Reading the interface of a minibinder against a Lentimonas protein

The target is an unannotated protein, or possibly one domain of it, from an unclassified Lentimonas: MSPLNDLRKNMKKIITLITLFSIGLTCLASDEMEAEFEARFRTFIESGNVSMDALKEVWVYEDTPTKQFIGTQGNLEATISRGLDSLAIVEIYPMMAERIKKPMTIEGTEYVINLEPYKMLEIKYKNKIEGGSAGWSYVLGKSEDKLYMVGLKKQIKAE

The starting minibinder has 73 residues: SEELREFLQEAAEEVWEENMDLDEAAEFVLEGLKENFPEVKNMSFSFIPPNFGDPDPTDIIVRIDGEIFLLPR

Structure prediction before any mutation:
Amino acid sequence: MSPLNDLRKNMKKIITLITLFSIGLTCLASDEMEAEFEARFRTFIESGNVSMDALKEVWVYEDTPTKQFIGTQGNLEATISRGLDSLAIVEIYPMMAERIKKPMTIEGTEYVINLEPYKMLEIKYKNKIEGGSAGWSYVLGKSEDKLYMVGLKKQIKAE
Amino acid sequence: SEELREFLQEAAEEVWEENMDLDEAAEFVLEGLKENFPEVKNMSFSFIPPNFGDPDPTDIIVRIDGEIFLLPR
């Protein structure tokens, strides 16, 4: 075996290792943001508290209309009382990607989501059916370098 | 499978027609899956809630052994 062939094999190994390391660093940055939200959401669930102050830790609800606010608050309270079974952050479902950014009319007022959509949050609790779980899917958005459940804001039309 | 998709579409129509809440809907759909498709091991039912729009749930998500089914209202 010639020394030159040994050098080529070592160089290929080094290049492969550098490539895998770079890919890992990129995935880690994305995974860190998601892991941070998951930890913060579990802390919120463990607090047992759905006050408006507690909700701000996981949800930018701001101008969200009352019915939608109460609905989401109630879902989170039910998750607390029944116990969180699983939490997953998954890609936005294909058929919903178009709908998420569309303005919507609620009691005569137009609203849009208040954060740039990132992914879906699936939160579930166990039910009595063996092998089954049930829950809700929410939209997560990015605010600076943190994830939150999105709320709604009134759409301001330009003149 | 085609039979599974038809079952889920029919079940979702019933959920919407009867205006079932999450517990009723999940029990109805998941029990039906267990009875009609006993080979299914893991299954889950979700509503997509109105935190991005519609005041009531707009879609059903069913996951069956990793496969996802989106069932709009």
């Amino acid at each position: 075996m010639s020394p030159l062939n040994d050098l080529r094999k070592n160089m290929k190994k080094i290049i492969t290792l550098i490539t895998l390391f770079s890919i890992g660093l990129t995935c880690l940055a994305s995974d860190e943001m998601e892991a941070e939200f998951e930890a913060r959401f579990r802390t919120f669930i463990e607090s047992g508290n759905v006050s408006m102050d507690a909700l701000k830790e996981v949800w930018v609800y701001e101008d969200t209309p009352t019915k939608q606010f109460i609905g989401t608050q109630g879902n989170l309270e039910a998750t607390i009382s029944r116990g969180l079974d699983s939490l997953a952050i998954v890609e936005i479902y294909p058929m919903m990607a178009e709908r998420i950014k569309k303005p919507m009319t609620i009691e005569g007022t137009e609203y849009v989501i208040n954060l740039e959509p990132y992914k879906m949050l699936e939160i579930k609790y166990k039910n009595k059916i063996e092998g089954g779980s049930a829950g809700w899917s929410y939209v997560l958005g990015k605010s600076e370098d943190k994830l939150y459940m999105v709320g709604l804001k009134k759409q301001i039309k330009a003149e | 499978s085609e039979e599974l998709r038809e079952f889920l579409q029919e079940a979702a129509e019933e959920v919407w027609e009867e205006n079932m809440d999450l517990d009723e809907a999940a029990e109805f759909v998941l029990e039906g899956l267990k009875e009609n498709f006993p080979e299914v091991k893991n299954m889950s039912f979700s509503f997509i809630p109105p935190n991005f729009g519609d005041p009531d749930p707009t879609d059903i998500i069913v996951r069956i052994d990793g496969e996802i089914f989106l069932l709009p209202r």

At the site, the binder's first strand pairs backbone to backbone with target Gly131 through Ser137. Its second helix lies against target Arg82 and Tyr125 through Ile129, while its other strands cover target Tyr93 through Arg99. All structures and binding changes here are computed, not measured. Each mutant is made from the best design so far, the baseline. Edited residues are always the binder's, and the partners they touch are the target's.

The first mutant is p.Phe45Tyr, in the first strand, where the backbone pairs with Ser133 and Gly135. The swap is predicted to leave binding about as good. The pairing persists, and the added hydroxyl seems tolerated, but the baseline stays.

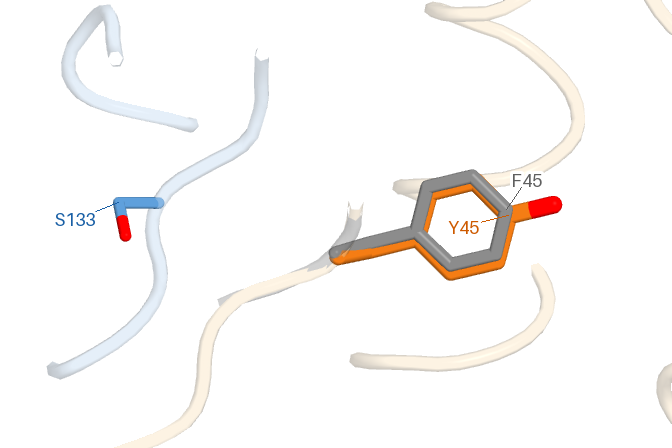
The p.Phe45Tyr edit beside target Ser133, with the old side chain gray, the new one orange and the target's residues blue. Throughout, dashed lines are the polar contacts of just the one model drawn; a bond that most other predictions lack is treated as absent in the text.

Next, p.Asp56Tyr replaces a loop aspartate that forms a salt bridge with Lys67. The prediction places it above the baseline, so it is carried forward. Tyr56 finds no lasting partner, so the contacts don't explain the gain, though the bridge appears dispensable.

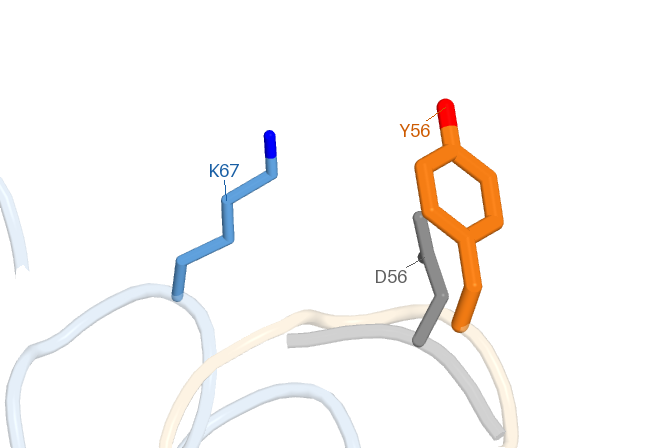
The p.Asp56Tyr edit with target Lys67.

The mutant p.Leu30Trp, p.Pro55Asn, p.Asp59Tyr changes a helix leucine against Asn127, Ile129 and Gly132, a loop proline against Lys67, and a second-strand aspartate paired with Arg99. The modelled complex is less stable. The binder shifts, Trp30 meets Ile129, Gly131 and the Glu130 backbone, Asn55 reaches Met104 and Thr105, and Tyr59 holds nothing steadily. The lost salt bridge may contribute, but no edit can be singled out.

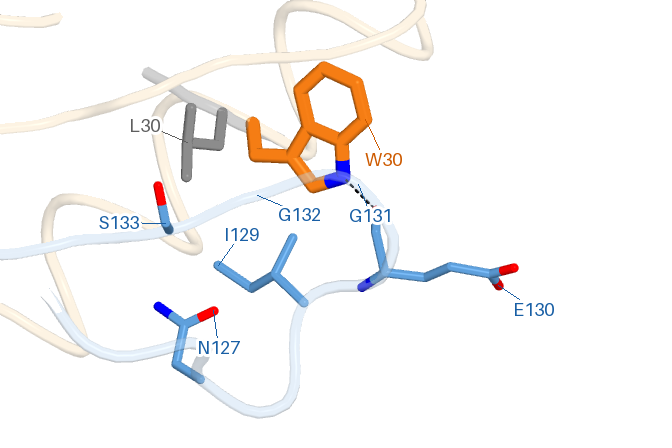
The p.Leu30Trp edit with target Asn127 and Ile129 through Ser133.

In the second helix, p.Ala26Val enlarges a residue that only grazes Asn127 and Ala134. It makes a weaker predicted binder. Val26 presses on Ala134 while binder Leu30 loses Asn127, suggesting that the branched side chain disturbs how the helix sits.

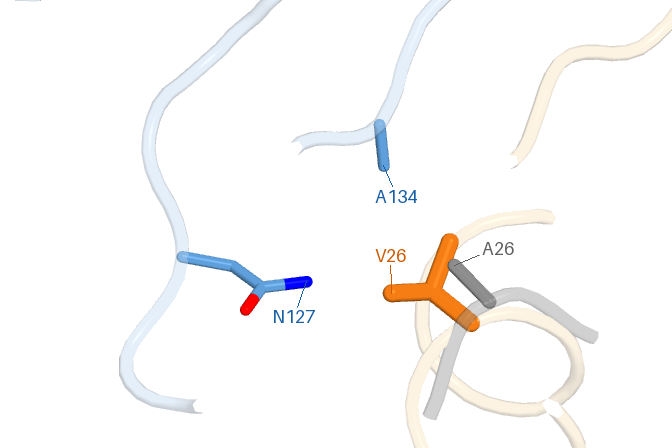
The p.Ala26Val edit with target Asn127 and Ala134.

In the third strand, p.Ile68Met alters a residue resting on Tyr93. It computes as roughly level with the baseline and is not kept. Methionine touches the same ring, so either hydrophobic shape seems to serve.

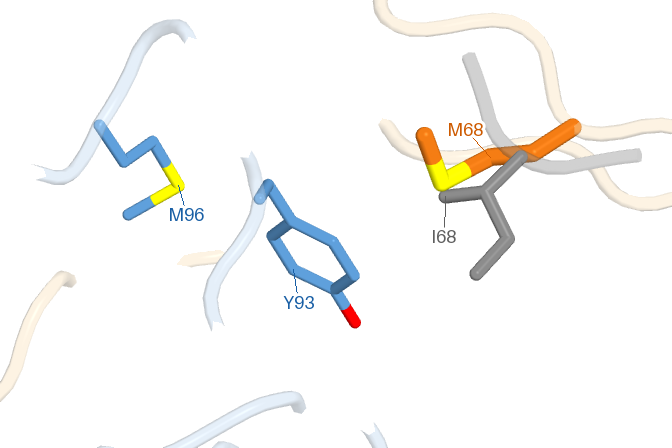
The p.Ile68Met edit with target Tyr93 and Met96.

Just past the first strand, p.Pro49Asp replaces a loop proline lying against Trp136. The modelled complex is more stable, and this becomes the baseline. Asp49 hydrogen-bonds to Thr72, touches Tyr138 and pairs with the Ser137 backbone. Proline has neither a backbone NH nor a polar side chain, so gaining both plausibly helps.

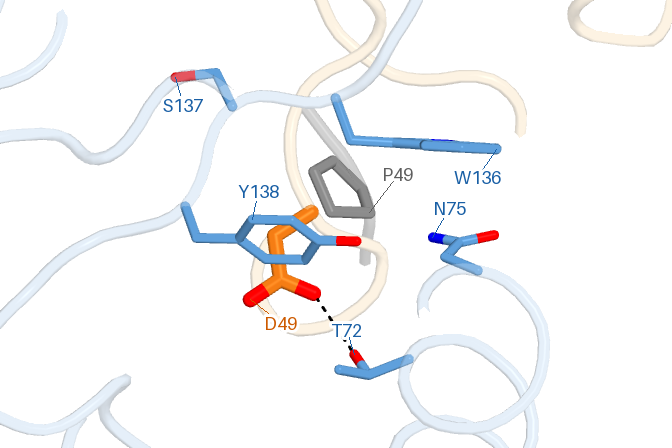
The p.Pro49Asp edit with target Thr72, Asn75 and Trp136 through Tyr138.

With p.Pro72Glu, the third strand gives up a proline that now contacts Met95. Binding is expected to weaken. Glutamate hardly reaches Met95, and its charge is probably a poor match for that nonpolar side chain.

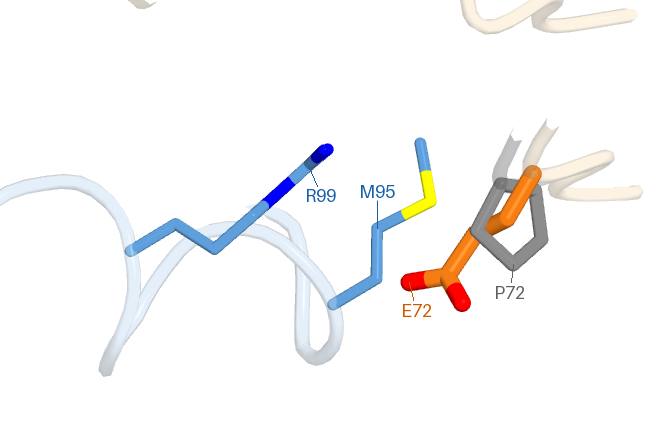
The p.Pro72Glu edit with target Met95 and Arg99.

The mutant p.Met43Lys, p.Ser46Lys, p.Asp49Ser changes a methionine backbone-paired with Gly131 and Ser133, a serine against Trp136, and the aspartate bonded to Thr72. The prediction puts it below the baseline. Both first-strand lysines merely brush the target, while Ser49 pairs with Gly135 and Ser137 but misses Thr72. Either the frayed pairing at position 43 or the missing side-chain bond could be responsible.

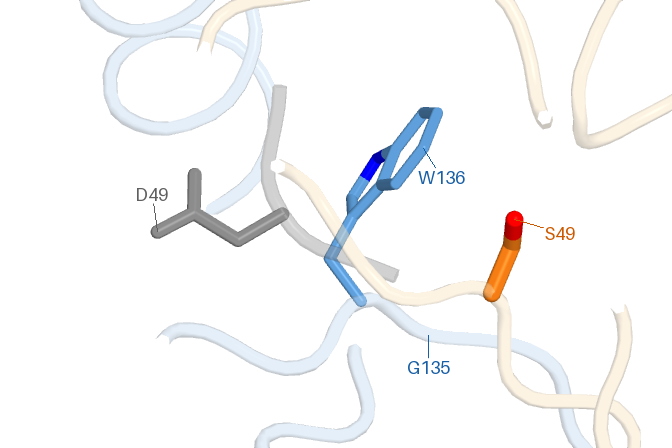
The p.Asp49Ser edit with target Gly135 and Trp136, the old binder overlaid on the new pose.

On its own, p.Asp59Phe removes the aspartate that touches Met95 and bridges to Arg99. The computed complex is less stable. Phe59 lies against Met95 and Met96, but the extra nonpolar contact apparently cannot repay the lost charge pair.

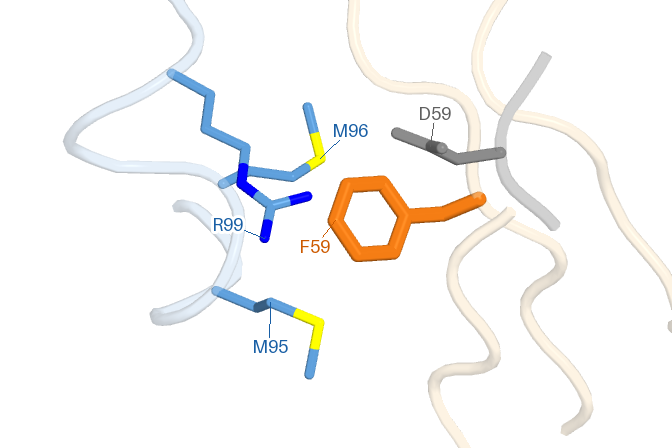
The p.Asp59Phe edit with target Met95, Met96 and Arg99.

Then p.Leu22Ile, p.Ala26Val and p.Ser44Pro come together. In the helix, Leu22 sits against Tyr125 and Ala134 through Trp136, and Ala26 skims Asn127 and Ala134; in the strand, Ser44 bonds to Lys124. The result is a far weaker predicted binder. The pose moves, Ile22 keeps only Tyr125 and Ala134, Val26 meets Ile129, Gly132 and Ala134, and Pro44 disengages. Val26 already hurts alone, and proline may also distort the pairing strand.

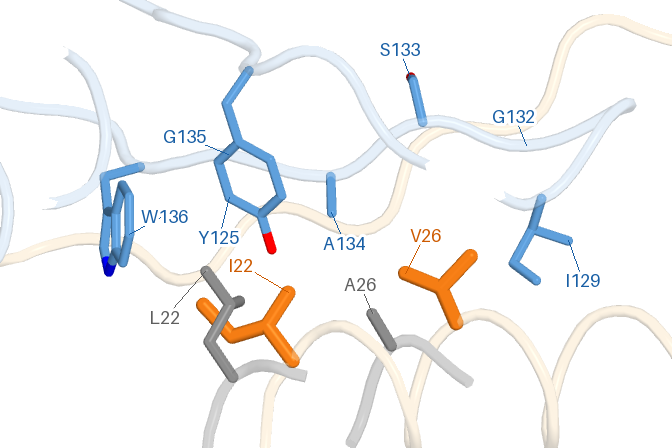
The p.Leu22Ile and p.Ala26Val edits with target Tyr125, Ile129 and Gly132 through Trp136.

The edit p.Asp49Arg reverses the charge on the residue contacting Thr72, Ser137 and Tyr138. It computes far below the baseline. Arg49 keeps the Ser137 backbone bond and leans on Trp136, but loses Thr72 and Tyr138, so backbone pairing alone seems insufficient.

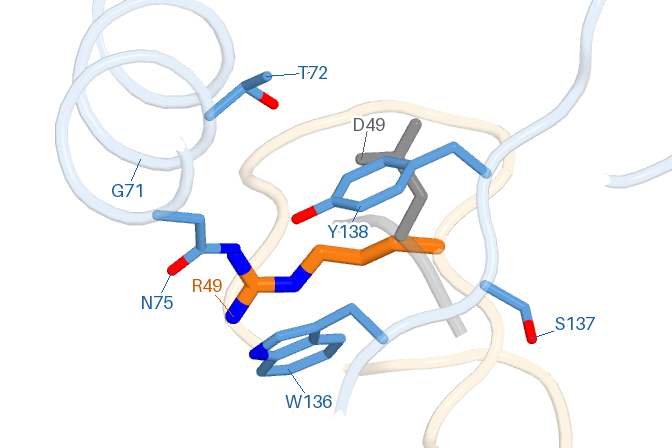
The p.Asp49Arg edit with target Thr72, Asn75 and Trp136 through Tyr138.

With p.Asp49Met, that same partner of Thr72 becomes neutral and hydrophobic. The modelled complex is much less stable. Met49 touches Trp136 and Tyr138 and still pairs with Ser137. Like serine and arginine, it lacks the Thr72 hydrogen bond, which is therefore the likeliest source of aspartate's advantage.

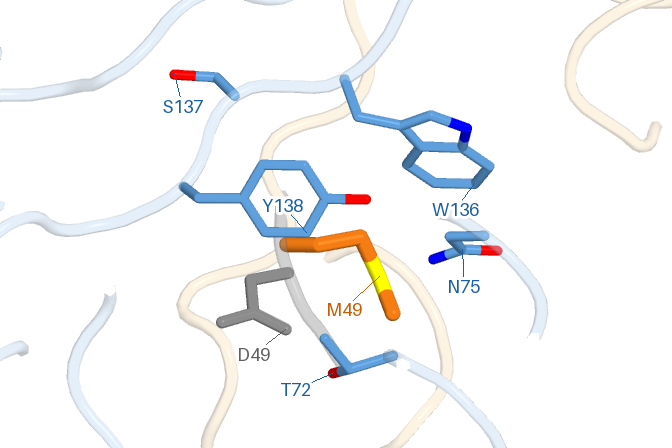
The p.Asp49Met edit with target Thr72, Asn75 and Trp136 through Tyr138.

Back in the helix, p.Leu22Lys puts a charge where leucine meets Tyr125 and Ala134 through Trp136. Predicted binding weakens. Lys22 retains much of the packing and hydrogen-bonds to Tyr125, but it sits close to Arg82, which probably repels it.

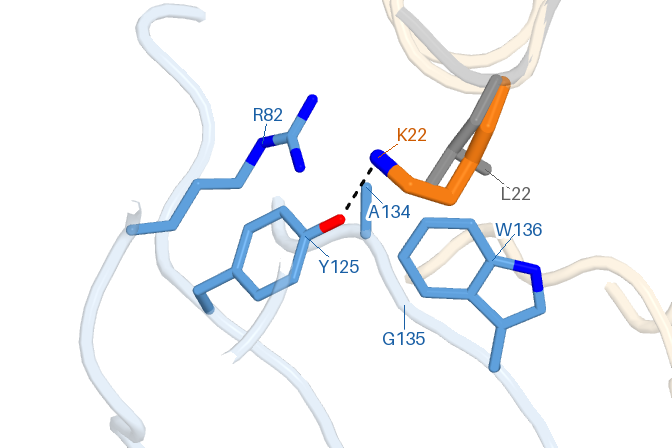
The p.Leu22Lys edit with target Arg82, Tyr125 and Ala134 through Trp136.

Now p.Phe45Tyr returns on the baseline carrying Tyr56 and Asp49, where Phe45 still pairs with Ser133 and Gly135. This time the prediction places it far below. The pairing survives, while binder Leu70 loses Tyr93 and binder Pro72 loses Met95. Local contacts don't explain so large a drop, but an edit tolerated in one background evidently needs checking in another.

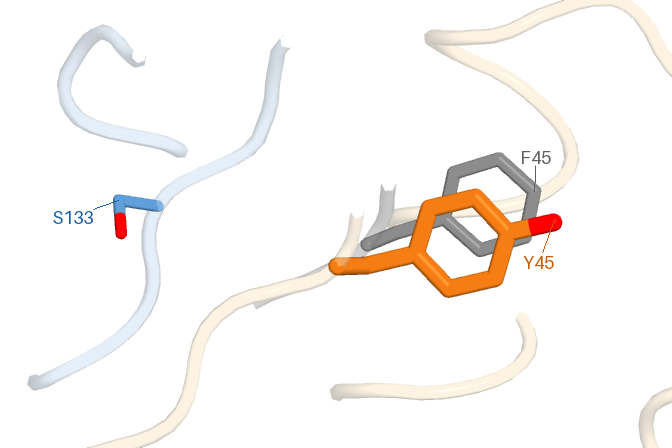
The p.Phe45Tyr edit with target Ser133.

The mutant p.Glu27Asp, p.Pro50Leu, p.Phe52Gly changes a helix glutamate bridged to Lys128, a loop proline without a regular partner, and a loop phenylalanine on Val139. The modelled complex is more stable, and all three edits join the baseline. In a shifted pose, Asp27 keeps the bridge and bonds to Asn127, Leu50 takes over Val139, and Gly52 only skims the target helix around Thr72. Removing the ring may let the loop settle, though the credit cannot be divided.

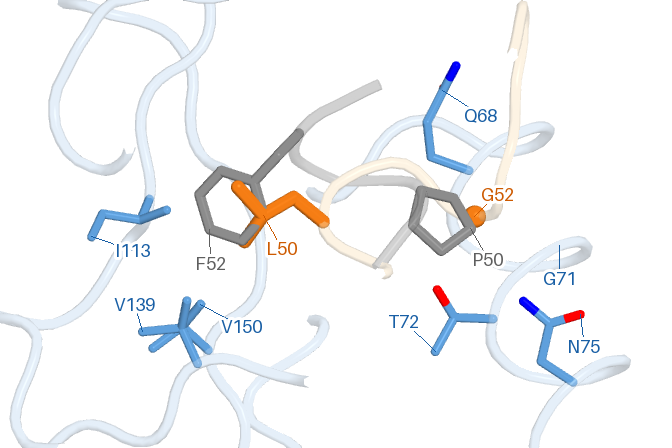
The p.Phe52Gly and p.Pro50Leu edits with target Gln68, Thr72, Asn75 and Val139, the old binder overlaid on the new pose.

Within the second helix, p.Asp23Phe, p.Ala26Val and p.Leu30Ile alter the salt bridge to Arg82, the alanine near Ala134, and the leucine on Asn127, Ile129 and Gly132. Binding is expected to be far weaker. The binder moves, Phe23 lies against Ala78, Arg82 and Tyr125, Val26 meets Ala134, and Ile30 misses Asn127. Valine is again a suspect, perhaps compounded by the lost bridge.

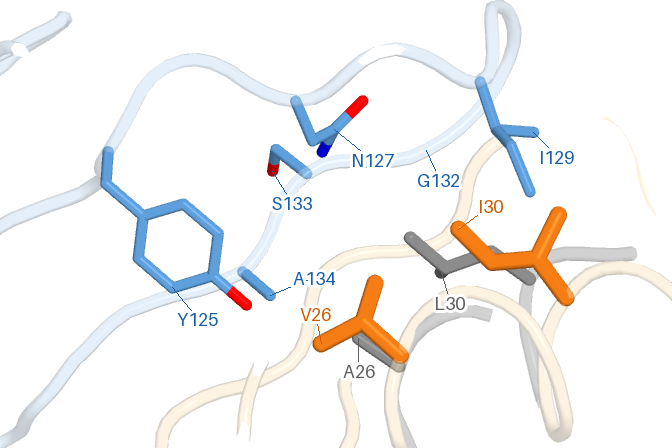
The p.Leu30Ile and p.Ala26Val edits with target Asn127, Ile129, Gly132 and Ala134.

The edit p.Asp27Ser removes the carboxylate engaging Asn127 and Lys128. It computes as about level with the baseline, which keeps aspartate. Ser27 scarcely reaches either partner, suggesting that these polar contacts add little.

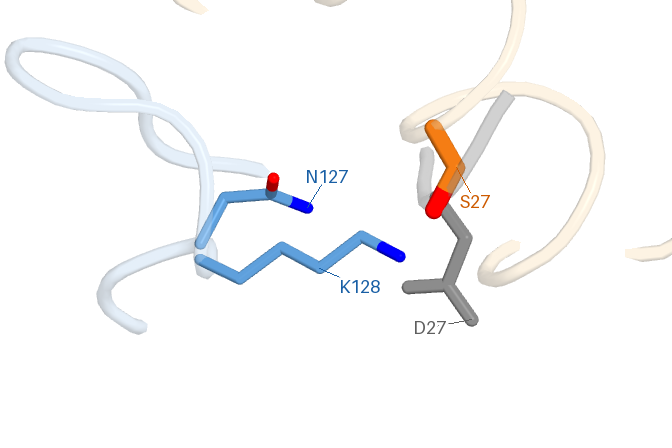
The p.Asp27Ser edit with target Asn127 and Lys128.

In the first strand, p.Ile48Leu reshapes a side chain resting on Met96. The modelled complex is more stable, and the edit is kept. Leu48 contacts Ile100 and Ser137 instead, while binder Ile61 takes up Met96 and binder Thr58 bonds to Arg99. Some contacts elsewhere lapse, including binder Leu50 on Val139, but moving the branch point outward seems to improve the overall fit.

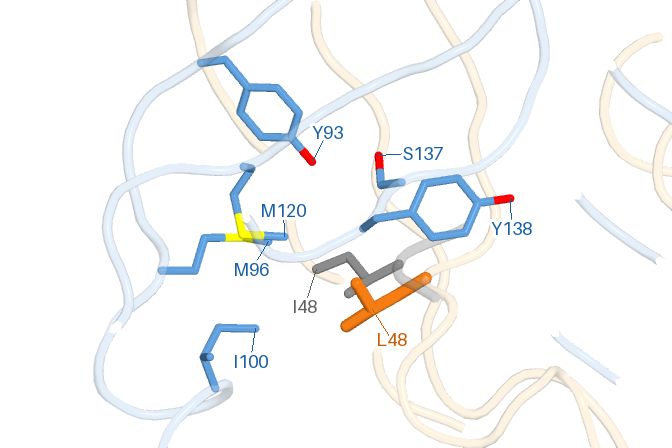
The p.Ile48Leu edit with target Tyr93, Met96, Ile100 and Ser137.

The mutant p.Leu22Val, p.Lys41Arg, p.Leu70Arg changes a helix leucine on Gly135, a loop lysine grazing Gly131, and a third-strand leucine on Met96 and Arg99. Predicted binding is about as good, and the baseline stands. Val22 touches Trp136, Arg41 stays peripheral, and Arg70 keeps Met96 despite the like charge of nearby Arg99. The edits may each be mild, or their effects may cancel.

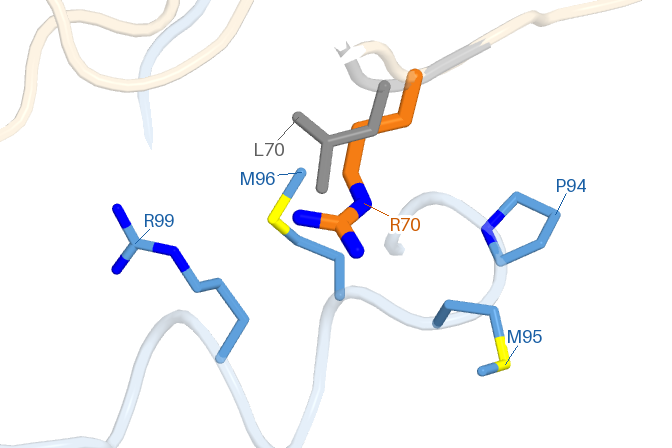
The p.Leu70Arg edit with target Pro94, Met95, Met96 and Arg99.

The best design overall carries p.Glu27Asp, p.Ile48Leu, p.Pro49Asp, p.Pro50Leu, p.Phe52Gly and p.Asp56Tyr. It is predicted to bind far better than the start, with a confidently modelled interface.

Its sequence is: SEELREFLQEAAEEVWEENMDLDEAADFVLEGLKENFPEVKNMSFSFLDLNGGDPYPTDIIVRIDGEIFLLPR

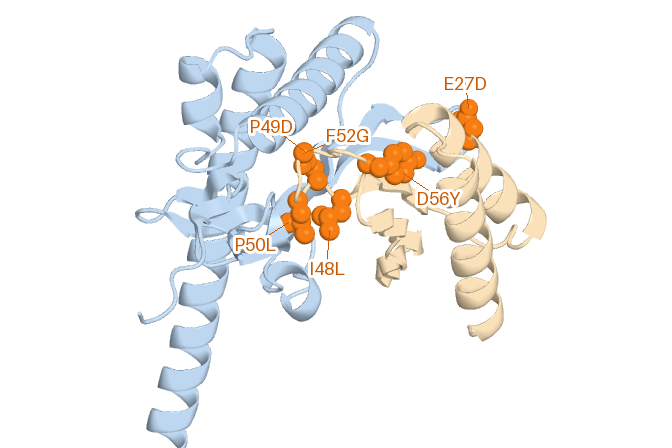
The final complex, with the target pale blue, the binder pale orange and side chains that differ from the start as orange spheres.

The predictions favor a binder whose residues 43, 45 and 47 pair with the target backbone from Gly131 to Ser137, followed by leucine at 48 and aspartate at 49. That aspartate is the clearest side-chain preference, and in the final model it bonds to target Thr72 and Asn75. Leucine at 50 and glycine at 52 are supported only as part of a group. In the helix, the favored pattern is a nonpolar residue at 22 and a small one at 26, with less direct support for an acid at 23 facing target Arg82 and leucine at 30 against target Ile129. Across the other strands, it is an acid at 59 for target Arg99 and hydrophobic side chains at 61 and 68 over target Tyr93 and Met96.

Salt bridges from binder positions 27 and 56 look optional. The predictions argue against replacing binder Asp49, and against valine at 26, lysine at 22, an aromatic ring at 59, glutamate at 72, tyrosine at 45 once Asp49 and Tyr56 are present, and probably proline within the pairing strand.